The target is a Tat pathway signal protein from Streptomyces, possibly just one domain of it.

Target sequence: MRFGRVSTMCGVFAATAATVLGAAPQASAAGHWESPWRSYAEYRYTSSDWKGARSYIEISWNSSDKASVYGYARDTKGDGYGALAQVMYDYWNGSRWVHTQRTLARTSGGKGDEQWNYGKHATVKVRNVWLRTCMWNATGTICEGGAH

Starting binder: MNKDALRLLVHRVGFKLYLSMSEEVRKELKEEVKELKEKDIEEYAKGMLKEFKPEFRALLRMYLGKNIKLSEKEELEIMIKIVKLYKEKIHQFD

Predicted starting complex, target first:
Amino acid sequence: MRFGRVSTMCGVFAATAATVLGAAPQASAAGHWESPWRSYAEYRYTSSDWKGARSYIEISWNSSDKASVYGYARDTKGDGYGALAQVMYDYWNGSRWVHTQRTLARTSGGKGDEQWNYGKHATVKVRNVWLRTCMWNATGTICEGGAH
Amino acid sequence: MNKDALRLLVHRVGFKLYLSMSEEVRKELKEEVKELKEKDIEEYAKGMLKEFKPEFRALLRMYLGKNIKLSEKEELEIMIKIVKLYKEKIHQFD
């Protein structure tokens, strides 16, 4: 690779395949969202702070049925809850538009933990993509009332 | 710029810069950062900054706004953090 070689060193190439499963990409959202990010004509970003959680999203979409999402959740309090960034949207199930939600990212490492989803496109037709912030623990998930 | 804002900027710019690269360049980048030693990160970042300066600066303008101008030292510091991000997380970008 030319740009990574500002020195006179000859290329030395260790073909070490990185097969570390523990370093696997963050799991895709439950079948509707898969890598990679795809850019469309429209773009926005937003965030929400709610109780002990913060979430962030970037959304790219077209005017009809395609979108990509990218963002994070961050735990802002050490109160026994994790942060959860939730993507809300409609998807076409073959017959009608269905309102649903998926976890974009969530934390389990305590105050200051921040977990990213590094970009997914929808594998189904989608529209009306929104963010909301939630808190979660072993007994369940509680979300803010609004969407962003 | 505070720590949280800088971290977000590094993720935004680093990810979008990666997306601006060709498939061939992405493949080479992944292989090279995997092998990259900590002591060599700064020189690698200088090379990346030289190669992608227009794209990198365009992304900085997009996220920081036209009124913020960074010194060359500040640009290099951000690119160093982006190279560190790639070394740690690039396997998740695809």

All structures and binding changes here come from a model's predictions for each variant, not from measurements.

Round 1 applies R7S/F15W/V25A/E51D to the starting binder, our first parent. Its Arg7 forms a salt bridge with target Glu114, though it also lies near the like-charged Arg74. Its Phe15 rests against target Trp37, Tyr70 and Tyr118, while Val25 and Glu51 lean on target Phe3. The predicted binding outlook is strongly negative, and the parent stays. The model cannot place this variant reliably. Losing the salt bridge or crowding an aromatic site with tryptophan could be responsible, but simultaneous swaps cannot be judged separately.

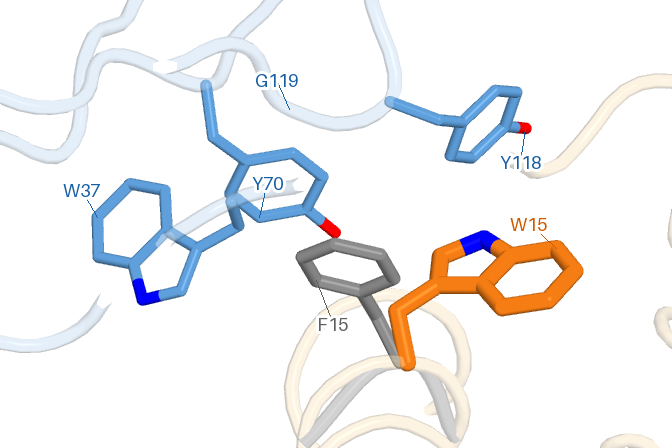
F15W, laid onto the parent's pose, beside target Trp37, Tyr70 and Tyr118, with the old side chain gray, the new one orange and target residues blue, as in every close-up. The close-ups each come from a single predicted structure, whose polar contacts are dashed; the description keeps to bonds found in a majority of the models.

Round 2 tries R12S/E28M/F93W/D94N. Binder Arg12 lies against target Tyr45 and Tyr56, hydrogen-bonds to the latter and pairs with Glu58. Binder Phe93 touches target Tyr118, Asp94 makes a backbone hydrogen bond with target Ser35, and Glu28 has no lasting contact. The model says these swaps greatly weaken the interface, so they are dropped. No dependable pose emerges. Serine has neither arginine's reach nor its charge, which makes R12S a reasonable suspect.

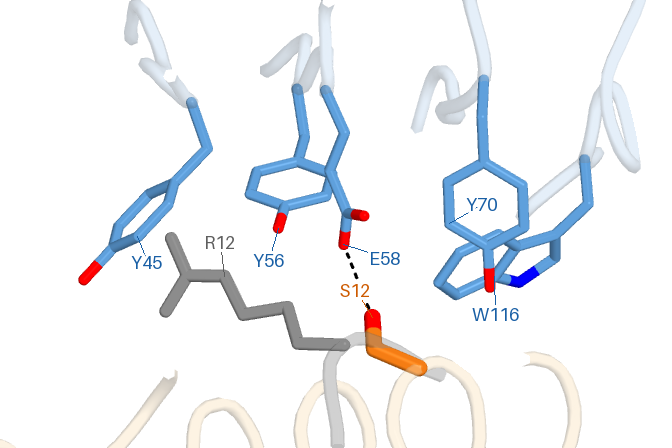
R12S near target Tyr45, Tyr56 and Glu58.

Round 3 makes Y44F/M48E, at two residues in the binder's third helix that both touch target Phe3. According to the model, binding is essentially unaffected, and the parent is kept. In a shifted pose, binder Phe44 has no regular partner and Glu48 forms a salt bridge with target Arg2. Binder Glu51 and Phe52 also let go of Phe3, while Leu8 and His11 gain contacts with target Tyr72 and Trp116. Either the gains offset the losses, or holding Phe3 is worth little.

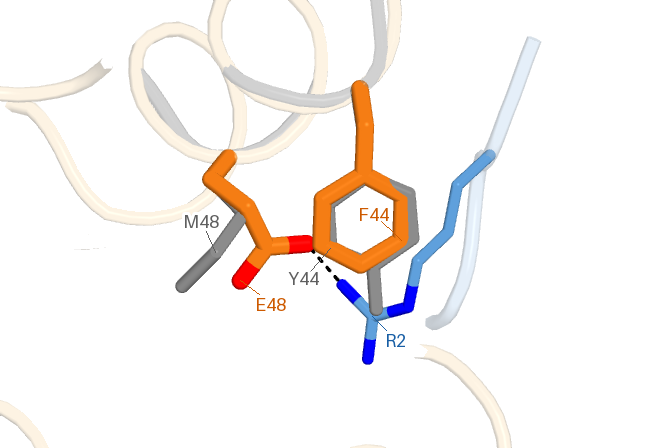
Y44F/M48E near target Arg2, with the parent laid onto the new pose.

Round 4 tests E43K/H91M. Binder Glu43 only grazes target Val6, and His91 makes no consistent contact. The predicted effect on binding is neutral, so the parent stands. The pose moves, with binder Lys43 brushing target Met1 and Met91 still unengaged. Even a charge reversal seems to be tolerated at this fringe of the interface.

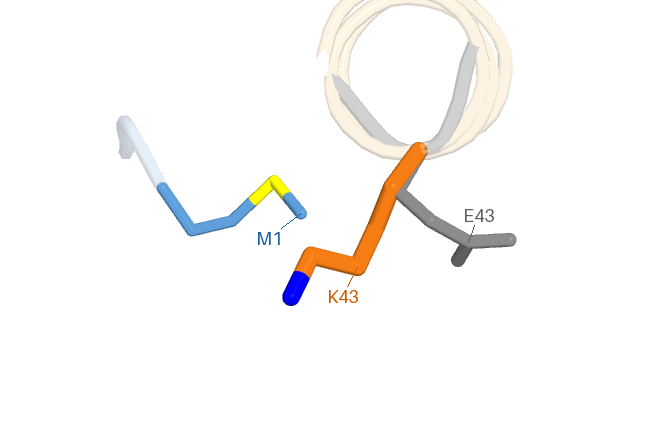
E43K near target Met1, with the parent laid onto the new pose.

Round 5 introduces R12P/E51D. Binder Arg12 engages target Tyr45, Tyr56 and Glu58, and Glu51 sits against target Phe3. The computed outlook for binding is sharply negative, and neither swap is kept. The variant has no trustworthy pose. Proline removes arginine's interactions and lacks the backbone NH that a helix needs, so it may also distort the binder's first helix. E51D, present in round 1 too, cannot be cleared.

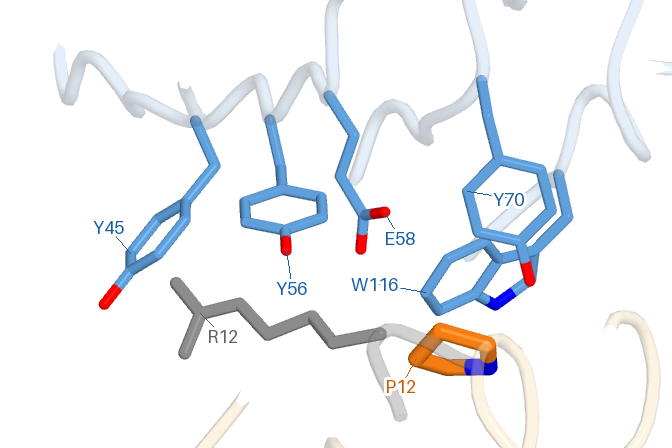
R12P near target Tyr45, Tyr56 and Glu58.

Round 6 brings Y63E/K89H/H91K/Q92L. Binder Tyr63 hydrogen-bonds to target Tyr43 and Glu58, Lys89 and Gln92 lie against target Tyr118, and His91 has no stable partner. The model says the set weakens the interface, and the parent remains. With no reliable pose to inspect, one plausible explanation is that Y63E replaces a hydrogen-bond donor with a negative charge close to the target's acidic Glu58.

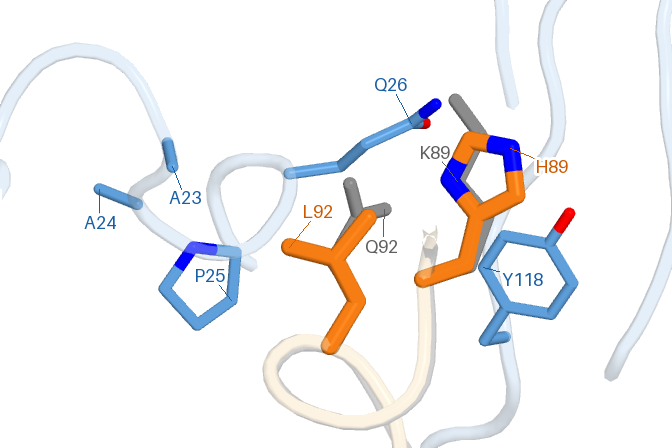
Q92L and K89H, laid onto the parent's pose, near target Ala24, Pro25, Gln26 and Tyr118.

Round 7 pairs L29I/F93A. Binder Leu29 contacts target Phe3, and Phe93 contacts target Tyr118. According to the model, binding decreases steeply, so the pair is discarded. The predicted placement is again uncertain. Alanine gives up the ring that meets Tyr118, probably a larger disturbance than exchanging leucine for its isomer, though neither is tested alone.

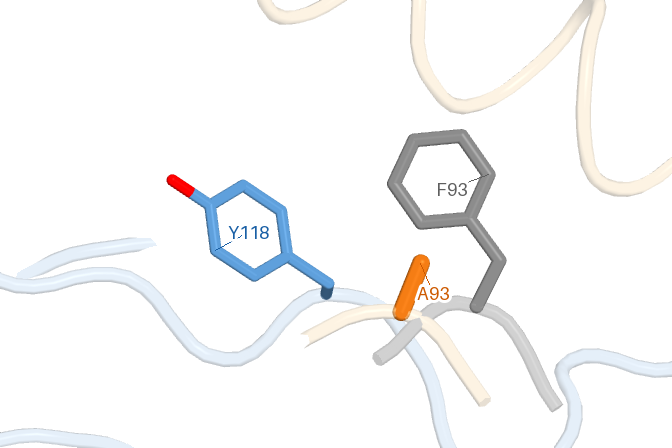
F93A beside target Tyr118.

Round 8 applies K16Y/E28R/E35F/F52A. Binder Lys16 rests on target Trp37 and forms a salt bridge with Glu58. Binder Phe52 touches target Phe3, while Glu28 and Glu35 have no regular contacts. The predicted effect on binding is negative, and the parent carries on. As the pose shifts, binder Tyr16 stays against Trp37 but offers Glu58 only a neutral hydrogen bond, and Tyr63 loses its own bond to that glutamate. None of the other new side chains engages the target. Poorer pairing with Glu58 may explain part of the drop.

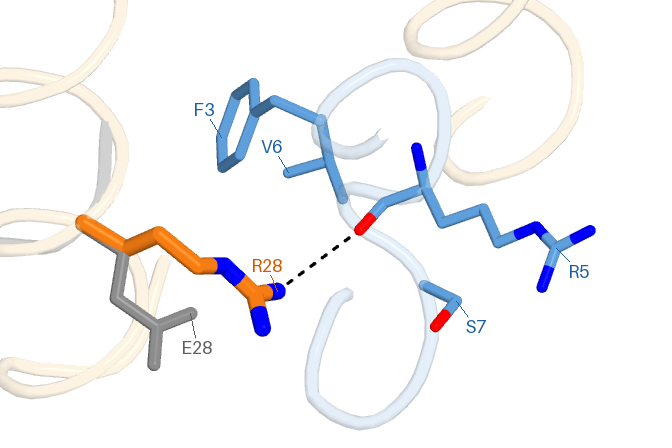
E28R near target Phe3, Arg5, Val6 and Ser7, with the parent laid onto the new pose.

Round 9 tries L19W/Q92L. Binder Leu19 touches target Trp37, and Gln92 touches target Tyr118. The predicted binding outlook is positive, and this variant becomes the parent. Binder Trp19 spans target Pro36 as well as Trp37, while Leu92 stays on Tyr118. In the adjusted pose, binder His11 hydrogen-bonds to target Trp116 and Arg7 presses against Glu114, although Lys16 leaves both Trp37 and Glu58. A broad indole suits proline and aromatic rings, and leucine suits a tyrosine face, so better nonpolar packing at either site may outweigh the lost salt bridge.

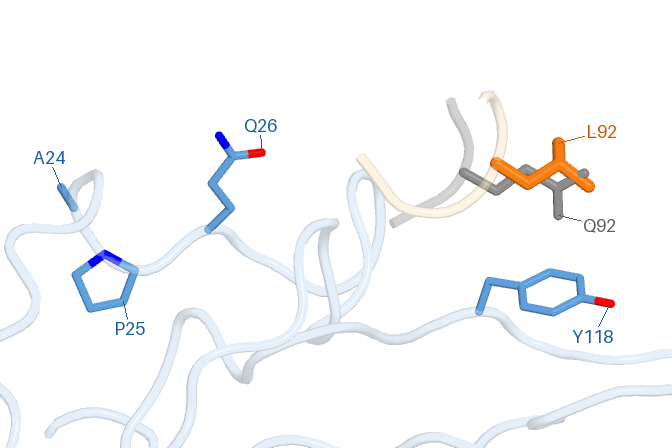
Q92L near target Ala24, Pro25, Gln26 and Tyr118.

Round 10 makes R12I/D94Q. In the new parent, Arg12 lies against target Tyr45 and Tyr56 and hydrogen-bonds to Tyr56, while Asp94 merely skims target Ser35 and Pro36. The model says these swaps weaken the interface, so they are set aside. Binder Ile12 keeps only the packing with Tyr56, and Gln94 remains marginal. Binder Lys16 regains target Glu58, but Leu8 slips off Tyr56. Together with the serine and proline variants, this suggests that position 12 needs a long side chain with a polar tip.

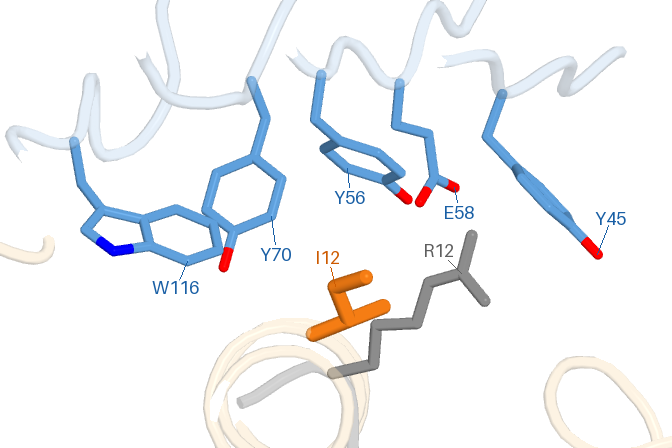
R12I near target Tyr45, Tyr56 and Glu58.

Round 11 tests F15I/K16R. Binder Phe15 sits against target Trp37, Tyr70 and Tyr118, and Lys16 now rests on target Tyr43. According to the model, binding increases substantially, making this the new parent. Binder Ile15 fits against Tyr70, Trp116 and Tyr118, while Arg16 takes up Trp37 and Tyr70 and forms a salt bridge with Glu58. The pose shifts, letting binder Trp19 hydrogen-bond to the backbone of target Tyr118, and Tyr63 trades its bond to target Tyr43 for one to Tyr70. The swaps may cooperate: the smaller isoleucine could make room for arginine's flat, charged end, which can lie on aromatic rings while pairing with a carboxylate.

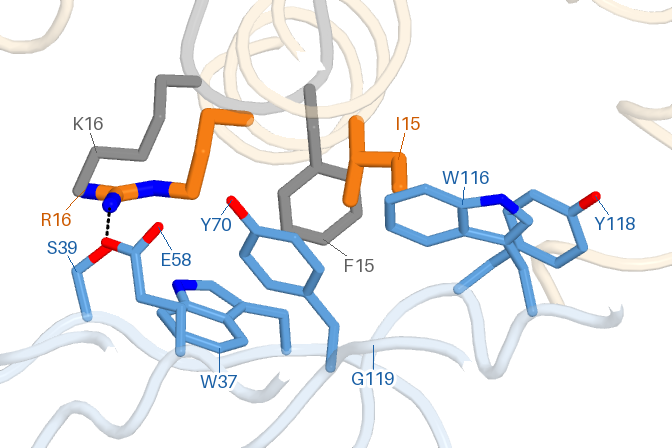
F15I/K16R among target Trp37, Glu58, Tyr70, Trp116 and Tyr118.

Round 12 introduces F93Q/D94E at the binder's C-terminus. Its Phe93 touches target Tyr118 and makes a backbone hydrogen bond with Ser35, which Asp94 only brushes. The predicted effect on binding is negative, and the parent is retained. Binder Gln93 still reaches Tyr118 but loses the bond to Ser35, and Glu94 stays peripheral. Binder Ile90 replaces Leu92 against Tyr118. Variants carrying tryptophan, alanine and now glutamine at 93 have all fared worse, hinting that phenylalanine's particular size and shape matter, though each had other swaps.

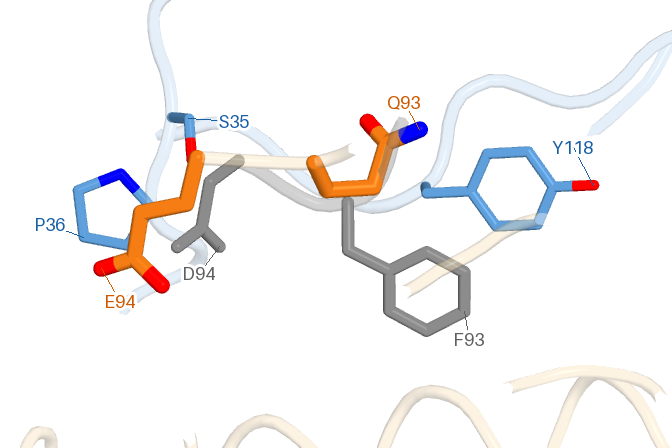
F93Q/D94E near target Ser35, Pro36 and Tyr118, with the parent laid onto the new pose.

Round 13 combines L8V/I15F/R16K/W19M, all in the binder's first helix. Leu8 touches target Tyr56 and Trp116, and Ile15 meets target Tyr70, Trp116 and Tyr118. Arg16 engages target Trp37, Tyr70 and Glu58, and Trp19 holds target Pro36, Trp37 and the Tyr118 backbone. The computed binding outlook is strongly negative, so the parent is unchanged. Binder Val8 moves to target Tyr72, Phe15 exchanges Trp116 for Trp37, Lys16 keeps only its salt bridge, and Met19 keeps only Trp37. Undoing round 11 while shrinking two more side chains probably loosens the helix's fit to the aromatic surface.

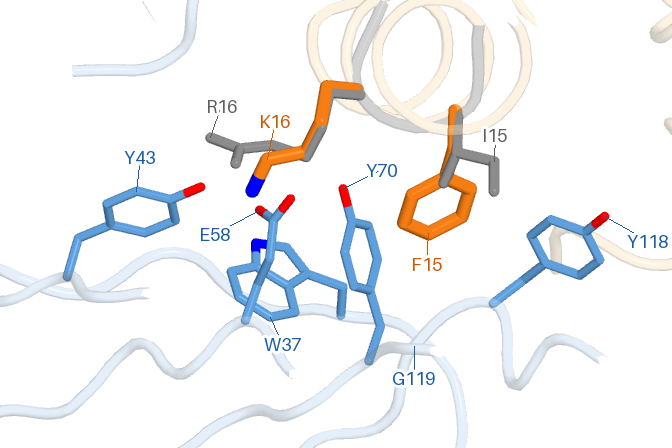
I15F and R16K among target Trp37, Glu58, Tyr70 and Tyr118, with the parent laid onto the new pose.

Round 14 applies L8V/I15V. Binder Leu8 and Ile15 both touch target Trp116, with Leu8 also on Tyr56 and Ile15 on Tyr70 and Tyr118. The model says the pair weakens the interface severely, and it is not adopted. Binder Val8 again meets Tyr72, and Val15 retains the tyrosines, but neither reaches Trp116. Binder His11 loses its hydrogen bond to that tryptophan, and Arg16 leaves target Trp37, despite a restored salt bridge between binder Arg12 and target Glu58. Each swap removes just one carbon, so side-chain reach around Trp116 appears to matter greatly.

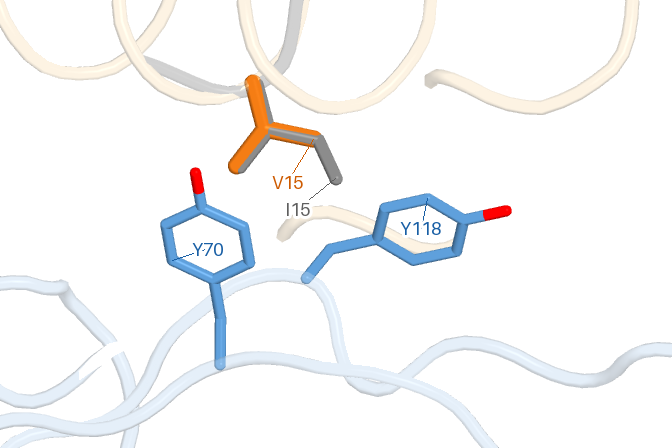
I15V beside target Tyr70 and Tyr118, with the parent laid onto the new pose.

Round 15 tries A5E/E35R/E42K/P54D, at binder positions with no persistent target contact. According to the model, binding increases, and the variant takes over as parent. The new residues make no lasting contacts either, although the pose shifts and binder Arg16 gains a hydrogen bond to target Ser39. The contacts do not explain how these swaps help; an indirect effect through the binder's fold or surface charge is possible.

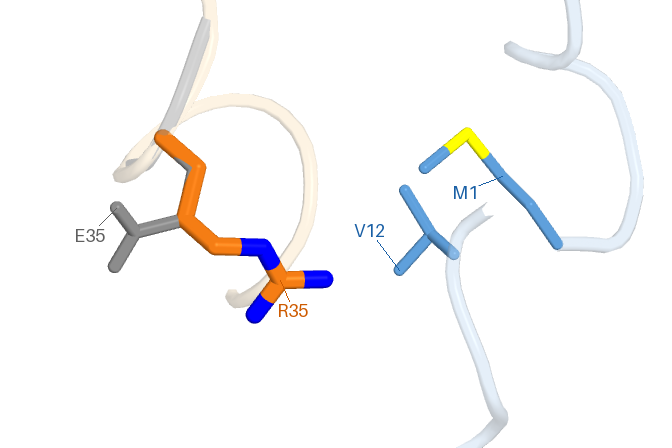
E35R near target Met1 and Val12, with the parent laid onto the new pose.

Round 16 makes R16S/E32L/M48R/F52I. Binder Arg16 lies against target Trp37 and Tyr70, hydrogen-bonds to Ser39 and pairs with Glu58. Binder Glu32 grazes target Arg2, while Met48 and Phe52 are by now unengaged. The predicted effect on binding is strongly negative, and the parent holds. Binder Ser16 scarcely reaches Tyr70, and the other new residues find no steady partner. Binder Arg12 picks up Glu58, apparently without making up the difference. Losing Arg16 is the likeliest cause, since it is the only replaced residue with substantial contacts.

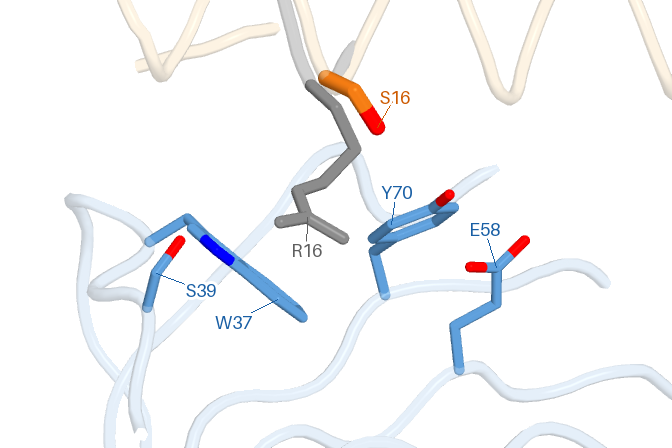
R16S near target Trp37, Ser39, Glu58 and Tyr70.

The best design is the parent from round 15, carrying A5E/F15I/K16R/L19W/E35R/E42K/P54D/Q92L. It has a confidently modelled interface and is predicted to bind far better than the starting binder.

Final sequence: MNKDELRLLVHRVGIRLYWSMSEEVRKELKEEVKRLKEKDIKEYAKGMLKEFKDEFRALLRMYLGKNIKLSEKEELEIMIKIVKLYKEKIHLFD

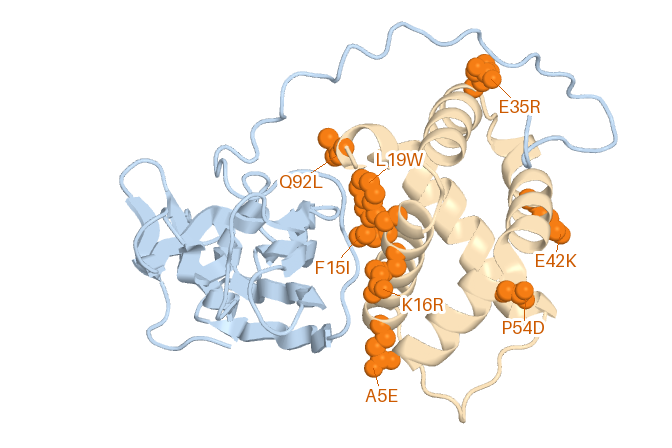
The whole final complex, with the target pale blue, the binder pale orange and side chains that differ from the start as orange spheres.

For this target, the predictions favor a helix that lays well-fitted side chains across an aromatic surface. Binder positions 8 and 15 favor aliphatic residues long enough to reach target Trp116, here leucine and isoleucine, with His11 hydrogen-bonding alongside. Positions 12 and 16 favor arginine, the former on target Tyr45 and Tyr56, the latter joining Trp37, Tyr70, Ser39 and Glu58. Tryptophan at 19 covers target Pro36 and Trp37 and bonds to the Tyr118 backbone. In support, binder Arg7 pairs with target Glu114, Tyr63 bonds to Glu58 and Tyr70, and Lys89, Leu92 and Phe93 gather around Tyr118.

Since the swaps always came in groups, these preferences remain inferences. The predictions argue against shortening positions 8 and 15 to valine, replacing either central arginine, putting proline in the contact helix, placing an acid near target Glu58, or exchanging binder Phe93. Contacts with the target's N-terminal residues change readily and appear less important than a close fit to its aromatic face.